The target is a bacterial L-rhamnose 1-epimerase: MERFAWKATVKEGKLEEYKYRHANIWPEMKQVLKEAGISNYTIWNVGNELFGYFECEKGVAYAEKYQAESPVVDKWNEYMKDVMVMEMDPKTGAQPKMQQVFFLP

The starting binder is a nanobody, numbered sequentially along its chain like the target: QVQLQESGGGLVQSGGSLRLSCAASRNISIFRTMGWYRQAPGNQRELVASIKRDGSTNYVDSVKGRFTISRDIAENTVYLQMNSLNPEDTAVYYCKGLISRIHGSVPYWGKGTQVTVSS

Predicted starting complex, target first:
């Protein structure tokens, strides 16, 4: 069981649309999450800042590969691009990795 | 992690040709889109060509008919064949890969390779 957290930003004025699209998540996206071994997935906001957390029953590497190779996730990314942006590290141009700083089993 | 490494840049005479390569450290089937961008001094980085997972391609107008993007999945490599080069093509060329995630698309960039076209 591995853990993953992410951070992103909702575009100005798009928070309610972001919430609506997740409340109406595609059945095929639910299936992708299941097949990727993703569970206990929560998304939180403060203002336009988004924070996500999920657990990976098959490990993070497996989950990442499954997502990356999925045509459904490709379509979901295209669908969501008008409401959110992924934050990038200005020094590296890559997505900053969130580090786990505490864990109580 | 995903790493991209460009090669094939250099100095070439106007009217000449170069072929750029972008080697990926992972199977390139993970990329929703791969592409080439370029940046000349004092300018913003601009798209040159891209190729989607289904093989469809896109080109900026200034390179259409002269440049060809292609890939070799078995070699985990994306290519940019550049023909009929002119001095305005002088730039650092960057490879970019875009990976789909459930929480958004993630870009990965190479470090760049210099292309210089002399008159």
């Amino acid at each position: 069981m591995e853990r993953f957290a992410w951070k992103a930003t909702v575009k100005e004025g798009k928070l309610e649309e972001y919430k609506y699209r997740h409340a109406n998540i595609w059945p095929e996206m639910k299936q992708v999450l299941k097949e990727a071994g993703i569970s206990n997935y929560t998304i939180w906001n403060v203002g336009n800042e988004l924070f996500g957390y999920f657990e990976c029953e098959k490990g993070v590497a497996y989950a990442e590969k499954y997502q990356a190779e999925s045509p459904v996730v490709d379509k979901w990314n295209e669908y969501m691009k008008d409401v959110m942006v992924m934050e990038m590290d200005p020094k590296t141009g890559a997505q900053p990795k969130m580090q786990q700083v505490f864990f109580l089993p | 992690q995903v790493q991209l490494q460009e090669s094939g840049g250099g100095l070439v005479q106007s009217g000449g040709s170069l072929r750029l390569s972008c080697a990926a450290s992972r199977n390139i089937s993970i990329f929703r889109t791969m592409g080439w961008y370029r940046q000349a001094p004092g300018n913003q980085r601009e798209l040159v060509a891209s190729i989607k997972r289904d093989g469809s391609t896109n080109y900026v107008d200034s390179v259409k008919g002269r440049f060809t993007i292609s890939r070799d999945i078995a070699e985990n490599t994306v290519y940019l064949q550049m023909n009929s080069l002119n001095p305005e093509d002088t730039a650092v060329y960057y490879c970019k890969g875009l990976i789909s995630r459930i929480h958004g698309s993630v870009p990965y960039w190479g470090k760049g390779t210099q292309v210089t076209v002399s008159s």

All structures and effects described here come from computation, not from experiment.

What happens when the binder's CDR3 takes R101G and I102R together? The calculation strongly disfavors the pair. Arg101 had formed a salt bridge with target Glu64, while Ile102 lay among the target's Met29, Leu33, Tyr41, Phe54 and Val73. The variant cannot be placed reliably. Burying a charge in that greasy pocket is probably costly, but this step cannot separate the swaps.

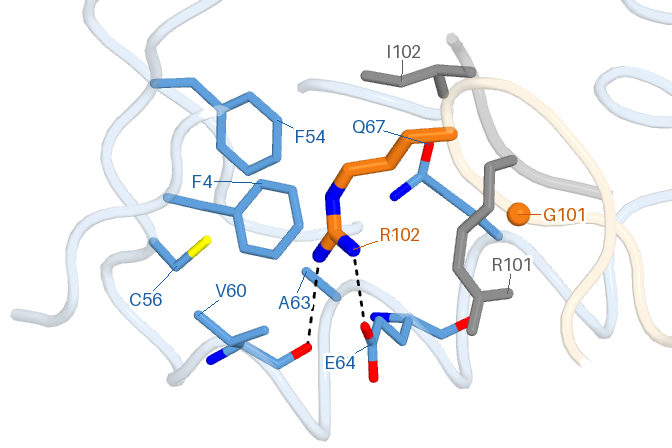
R101G and I102R near target Phe54, Glu64 and Gln67, with old side chains gray, new ones orange and target residues blue. The close-ups each come from a single predicted structure, whose polar contacts are dashed; the text goes by what most predictions agree on, which may be fewer bonds.

Staying with the starting design as parent, what about G104H? Predicted binding is much weaker. Gly104 only grazes target Asn77 and Met86, and histidine leaves no dependable binding geometry. The loop may need glycine's small size or backbone freedom here.

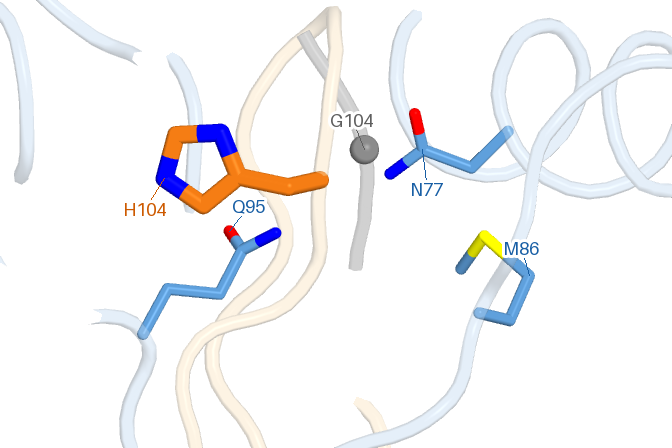
G104H with target Asn77, Met86 and Gln95.

How does S100Y fare? It is predicted to destabilize the complex greatly. Binder Ser100 sat against target Val73 and Asp74, hydrogen bonding to Asp74 and Asn77. With tyrosine the model settles on no clear arrangement, suggesting too little room for a ring beside this helical surface.

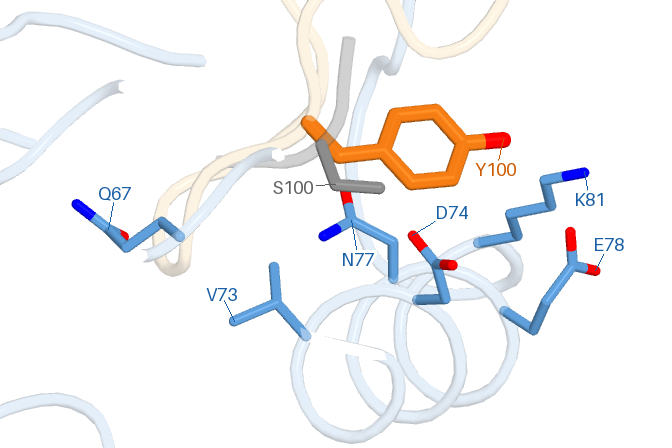
S100Y with target Val73, Asp74 and Asn77.

And R101G alone? The calculation disfavors it, and the binder's placement becomes uncertain. Glycine cannot supply arginine's salt bridge to target Glu64, and may loosen the backbone that bonded to target Asn77. The penalty is smaller than for the earlier pair, so I102R probably added harm of its own.

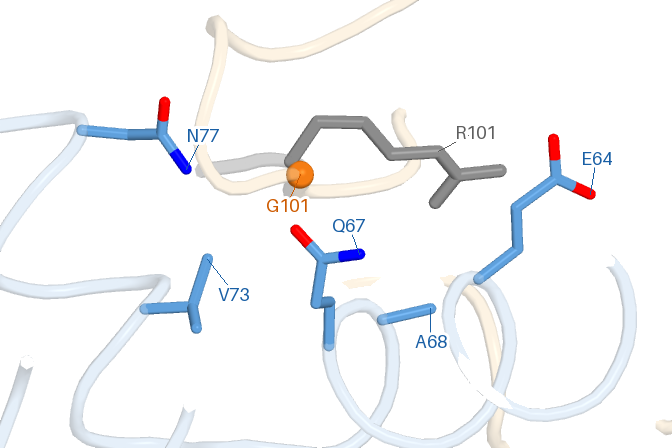
R101G with target Glu64 and Asn77.

What does H103Y do in the same loop? The modelled interface improves, and this design becomes the parent. Like histidine, Tyr103 rests against target Phe4, Trp6 and Met86 and hydrogen bonds to Gln95, while binder Ile102 loses touch with target Val73. The contacts alone do not explain the gain, though a larger ring may fit the aromatic strand residues better.

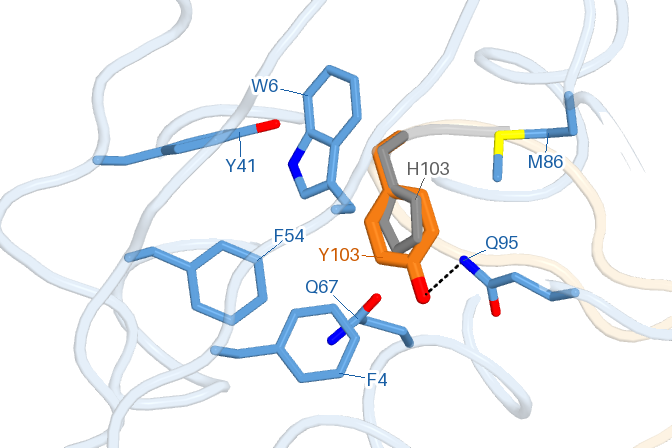
H103Y with target Phe4, Trp6, Met86 and Gln95.

Suppose we add S100D and I102W? The result is expected to be a far weaker binder, with no trustworthy bound structure. Aspartate brings a negative charge to where serine bonded with target Asp74, and tryptophan may overfill the pocket that held isoleucine. Either could be responsible.

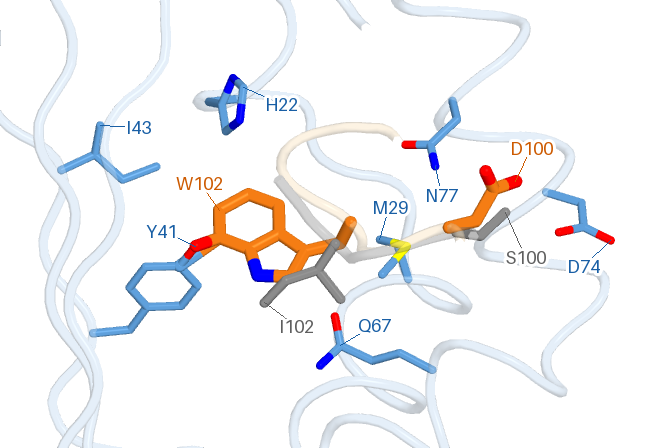
S100D and I102W with target Met29, Tyr41 and Asp74.

Now, what about R53K in CDR2 together with Y103N? Predicted binding is weaker. Lys53 keeps arginine's salt bridge to target Asp74 and its hydrogen bond to the Ala68 backbone. Asn103 still meets target Trp6 and Met86 but gives up Phe4 and Gln95, and binder Ile102 trades target Phe54 for Trp76. The missing ring is the likelier cause, though not an isolated one.

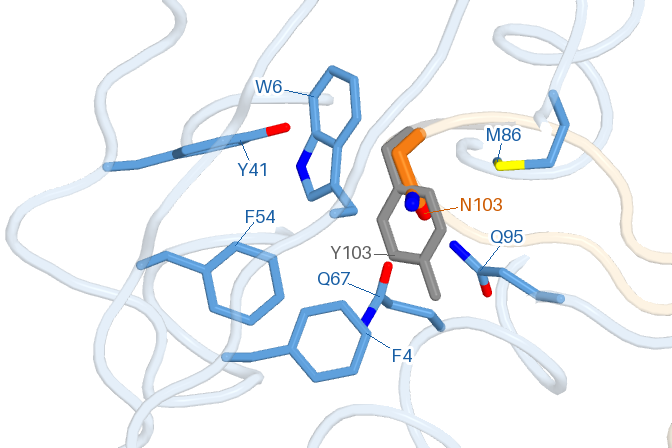
Y103N with target Phe4, Trp6, Met86 and Gln95.

What if the only swap is Y103G? The modelled interface deteriorates sharply. Tyrosine's packing and hydrogen bond give way to glancing contacts, including one with target Trp6, and binder Arg101 shifts from target Glu64 toward Phe4. This site apparently needs a side chain to fill it.

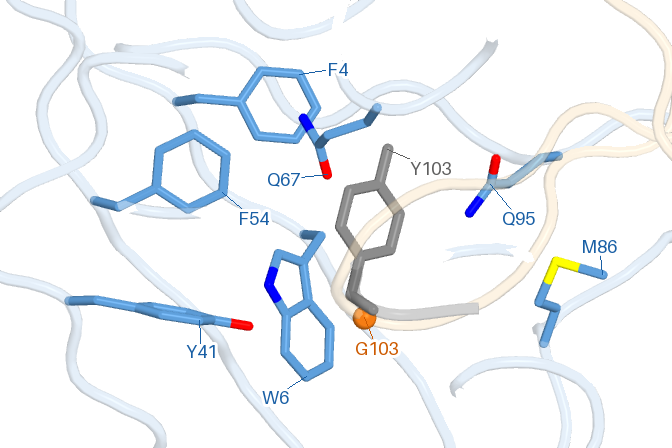
Y103G with target Phe4, Trp6 and Met86.

Further along CDR3, how do S105I and P107A fare? Together they are predicted to stabilize the complex, and both are carried forward. Ser105 had hydrogen bonded to target Asn77, and Pro107 had leaned on Met88. Now Ile105 nestles against Asn77 and Met86 and pairs its backbone with Met86 and Met88, while Ala107 also makes a backbone bond to Met88.

Isoleucine favors extended chains and alanine has the amide hydrogen that proline lacks, so either may encourage this strand-like pairing. Binder Ser29, Arg32 and Lys96 also gain polar links to target Glu69, Asp74 and Glu87, respectively, although Tyr103 lets go of target Met86 and Gln95.

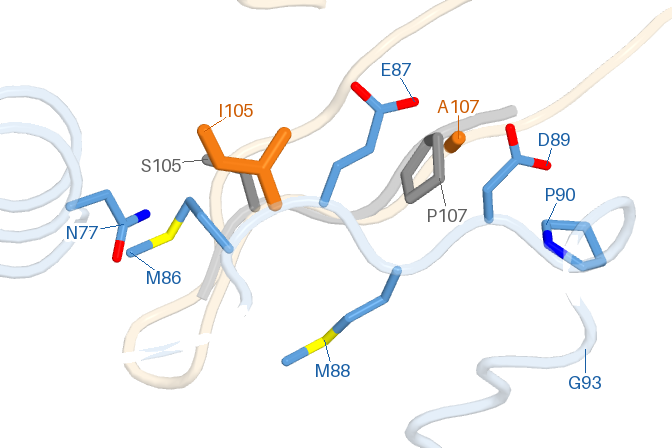
S105I and P107A with target Asn77, Met86, Glu87 and Met88.

What follows from I28L in CDR1 plus S100G? The calculation favors the pair, making it the new parent. Binder position 28 has no lasting target contact before or after. Gly100 surrenders serine's hydrogen bond to target Asp74 and only skims the nearby surface, while binder Ser29 settles against target Glu69. Glycine may relieve crowding, but the contacts explain little and neither swap can claim the credit.

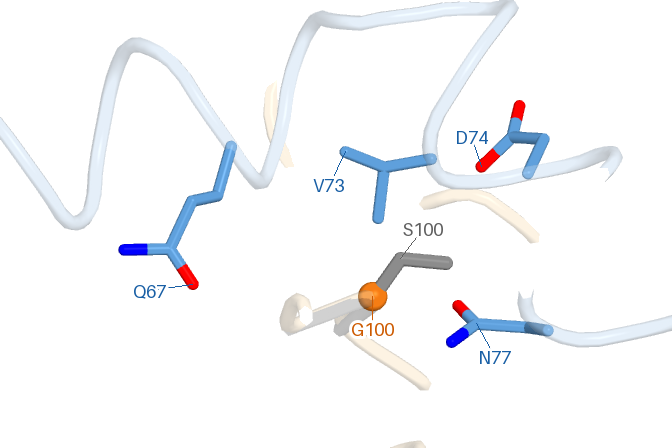
S100G with target Val73, Asp74 and Asn77.

Also in CDR1, what is the effect of R32N? Predicted binding becomes much weaker, and the binder's position is no longer well defined. Arg32 had formed salt bridges with target Asp74 and Glu78, despite the like charge of nearby Lys81. Short, neutral asparagine presumably cannot replace that hold on the acidic patch.

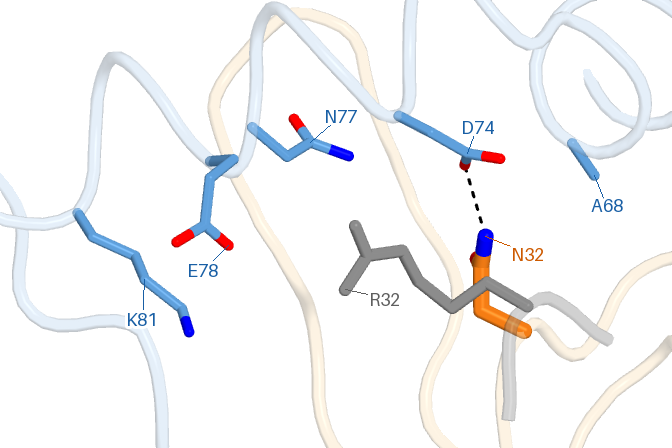
R32N with target Asp74, Glu78 and Lys81.

How about S29L with K96R? The modelled interface deteriorates greatly. Leucine cannot make serine's hydrogen bond to target Glu69 and hardly meets it, whereas Arg96 preserves lysine's salt bridge to target Glu87. Binder Ile30, Tyr103 and Trp109 also lose packing contacts. The lost hydrogen bond is a plausible cause, but the bulkier arginine may contribute.

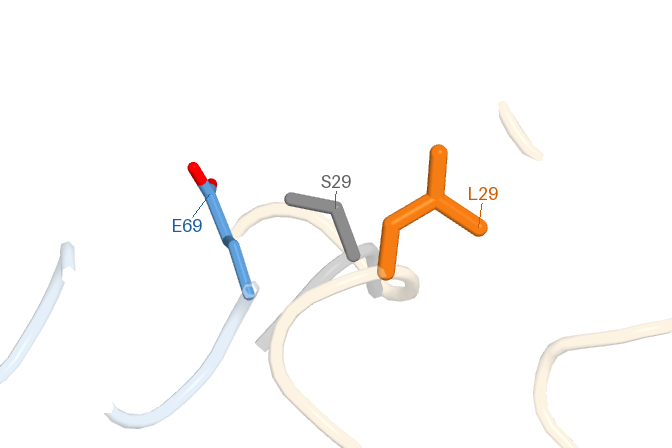
S29L with target Glu69.

Next door, what does I30S do? This variant is expected to be a weaker binder. Ile30 covered target Ala68 and Glu69, which serine scarcely reaches, and binder Tyr103 and Trp109 slip off target Pro96 and Asp89. Nonpolar bulk here seems to help seat the whole binder.

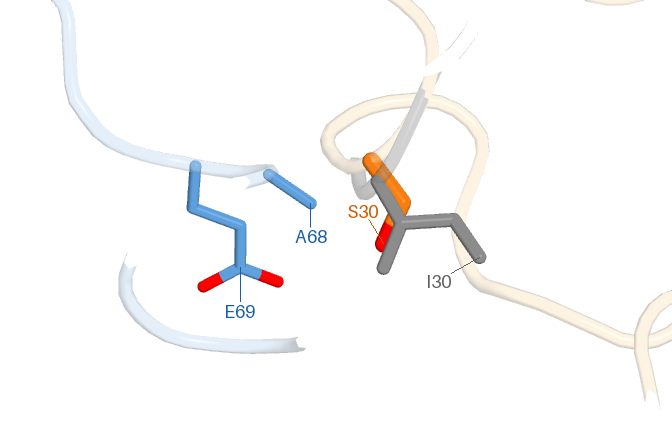
I30S with target Ala68 and Glu69.

Back in CDR3, what do we get from G100A and Y103H? The pair is strongly disfavored by the calculation. Ala100, like glycine, makes only faint contacts. His103 keeps target Phe4 and Trp6 but loses Met88 and Pro96, which tyrosine reaches in this parent, and binder Ile105 loses its backbone bond to Met88. That agrees with the earlier preference for tyrosine, though alanine's share is unknown.

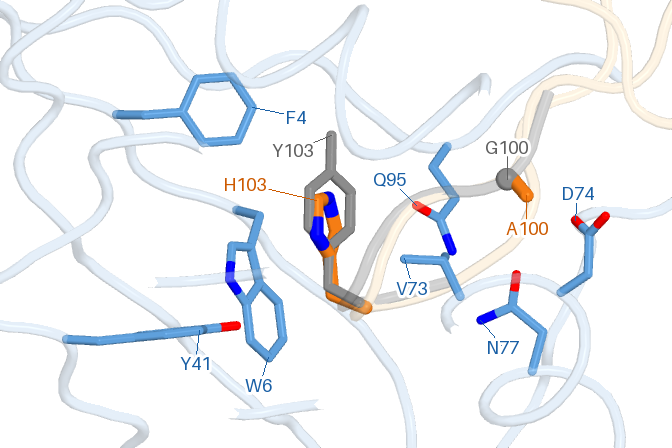
G100A and Y103H with target Phe4, Trp6, Val73 and Asp74.

And Y103T by itself? It is predicted to destabilize the complex severely. Of tyrosine's target partners, threonine retains only Trp6, and binder Lys96 and Leu98 both part from target Glu87. A short, branched side chain probably cannot span the site as the ring does.

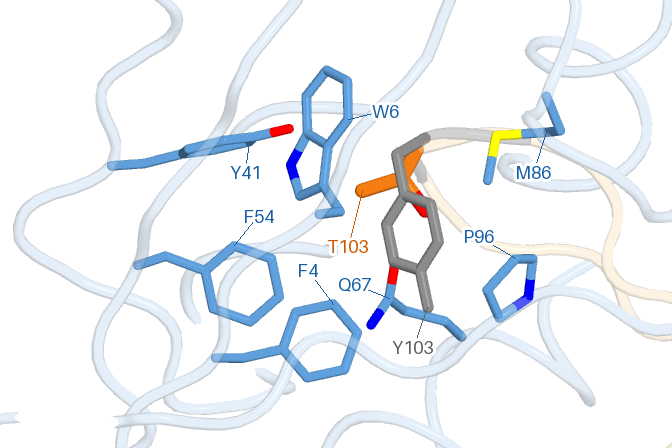
Y103T with target Phe4, Trp6 and Pro96.

What about Y103F combined with I105A? Predicted binding is far weaker. Phe103 stays against target Phe4 and Trp6 but exchanges Met88 and Pro96 for Met86. Ala105 only brushes target Asn77 and Met86, and the backbone pairing at binder positions 105 and 107 disappears. Losing isoleucine could explain this, but so might losing tyrosine's hydroxyl.

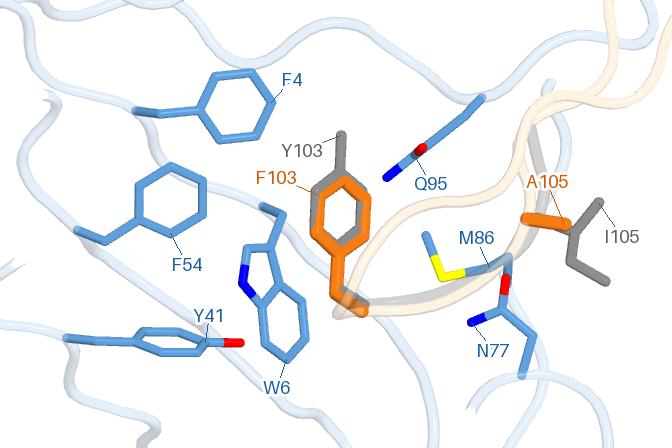
Y103F and I105A with target Phe4, Trp6, Asn77 and Met86.

The best design overall carries I28L, S100G, H103Y, S105I and P107A. It has a confidently modelled interface and is expected to be a much stronger binder than the start: QVQLQESGGGLVQSGGSLRLSCAASRNLSIFRTMGWYRQAPGNQRELVASIKRDGSTNYVDSVKGRFTISRDIAENTVYLQMNSLNPEDTAVYYCKGLIGRIYGIVAYWGKGTQVTVSS

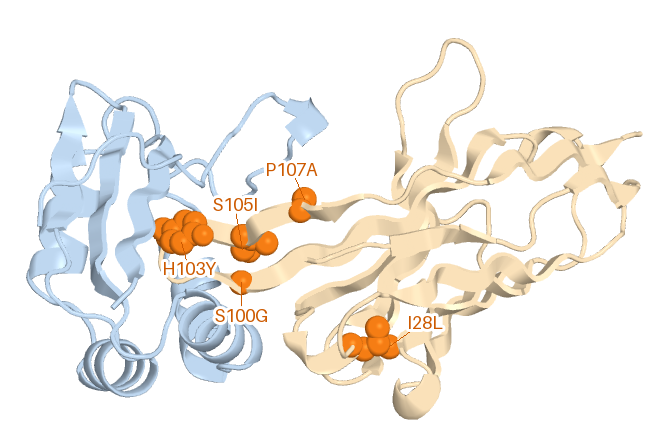
The whole final complex, with the target pale blue, the binder pale orange and side chains that differ from the start as orange spheres.

What, then, does this target want? The predictions favor a CDR3 with Ile102 in the hydrophobic pocket around target Met29, Leu33, Tyr41 and Phe54, and Tyr103 against target Phe4 and Trp6. They favor Ile105 and Ala107 together, pairing backbones with the target's Met86 to Met88 stretch.

Around that core, the favored binder offers positive charges to acidic target residues: Arg32 to Asp74 and Glu78, Arg53 to Asp74, Lys96 to Glu87 and Arg101 to Glu64. Its CDR1 meets target Ala68 and Glu69 with nonpolar Ile30 beside hydrogen-bonding Ser29.

The calculations argue against bulk at binder positions 100 and 104, small residues at 30 and 103, and removing the arginines at 32 and 101. Arginine or tryptophan at 102, aspartate at 100 and leucine at 29 also look unpromising, though each was tried only alongside another swap.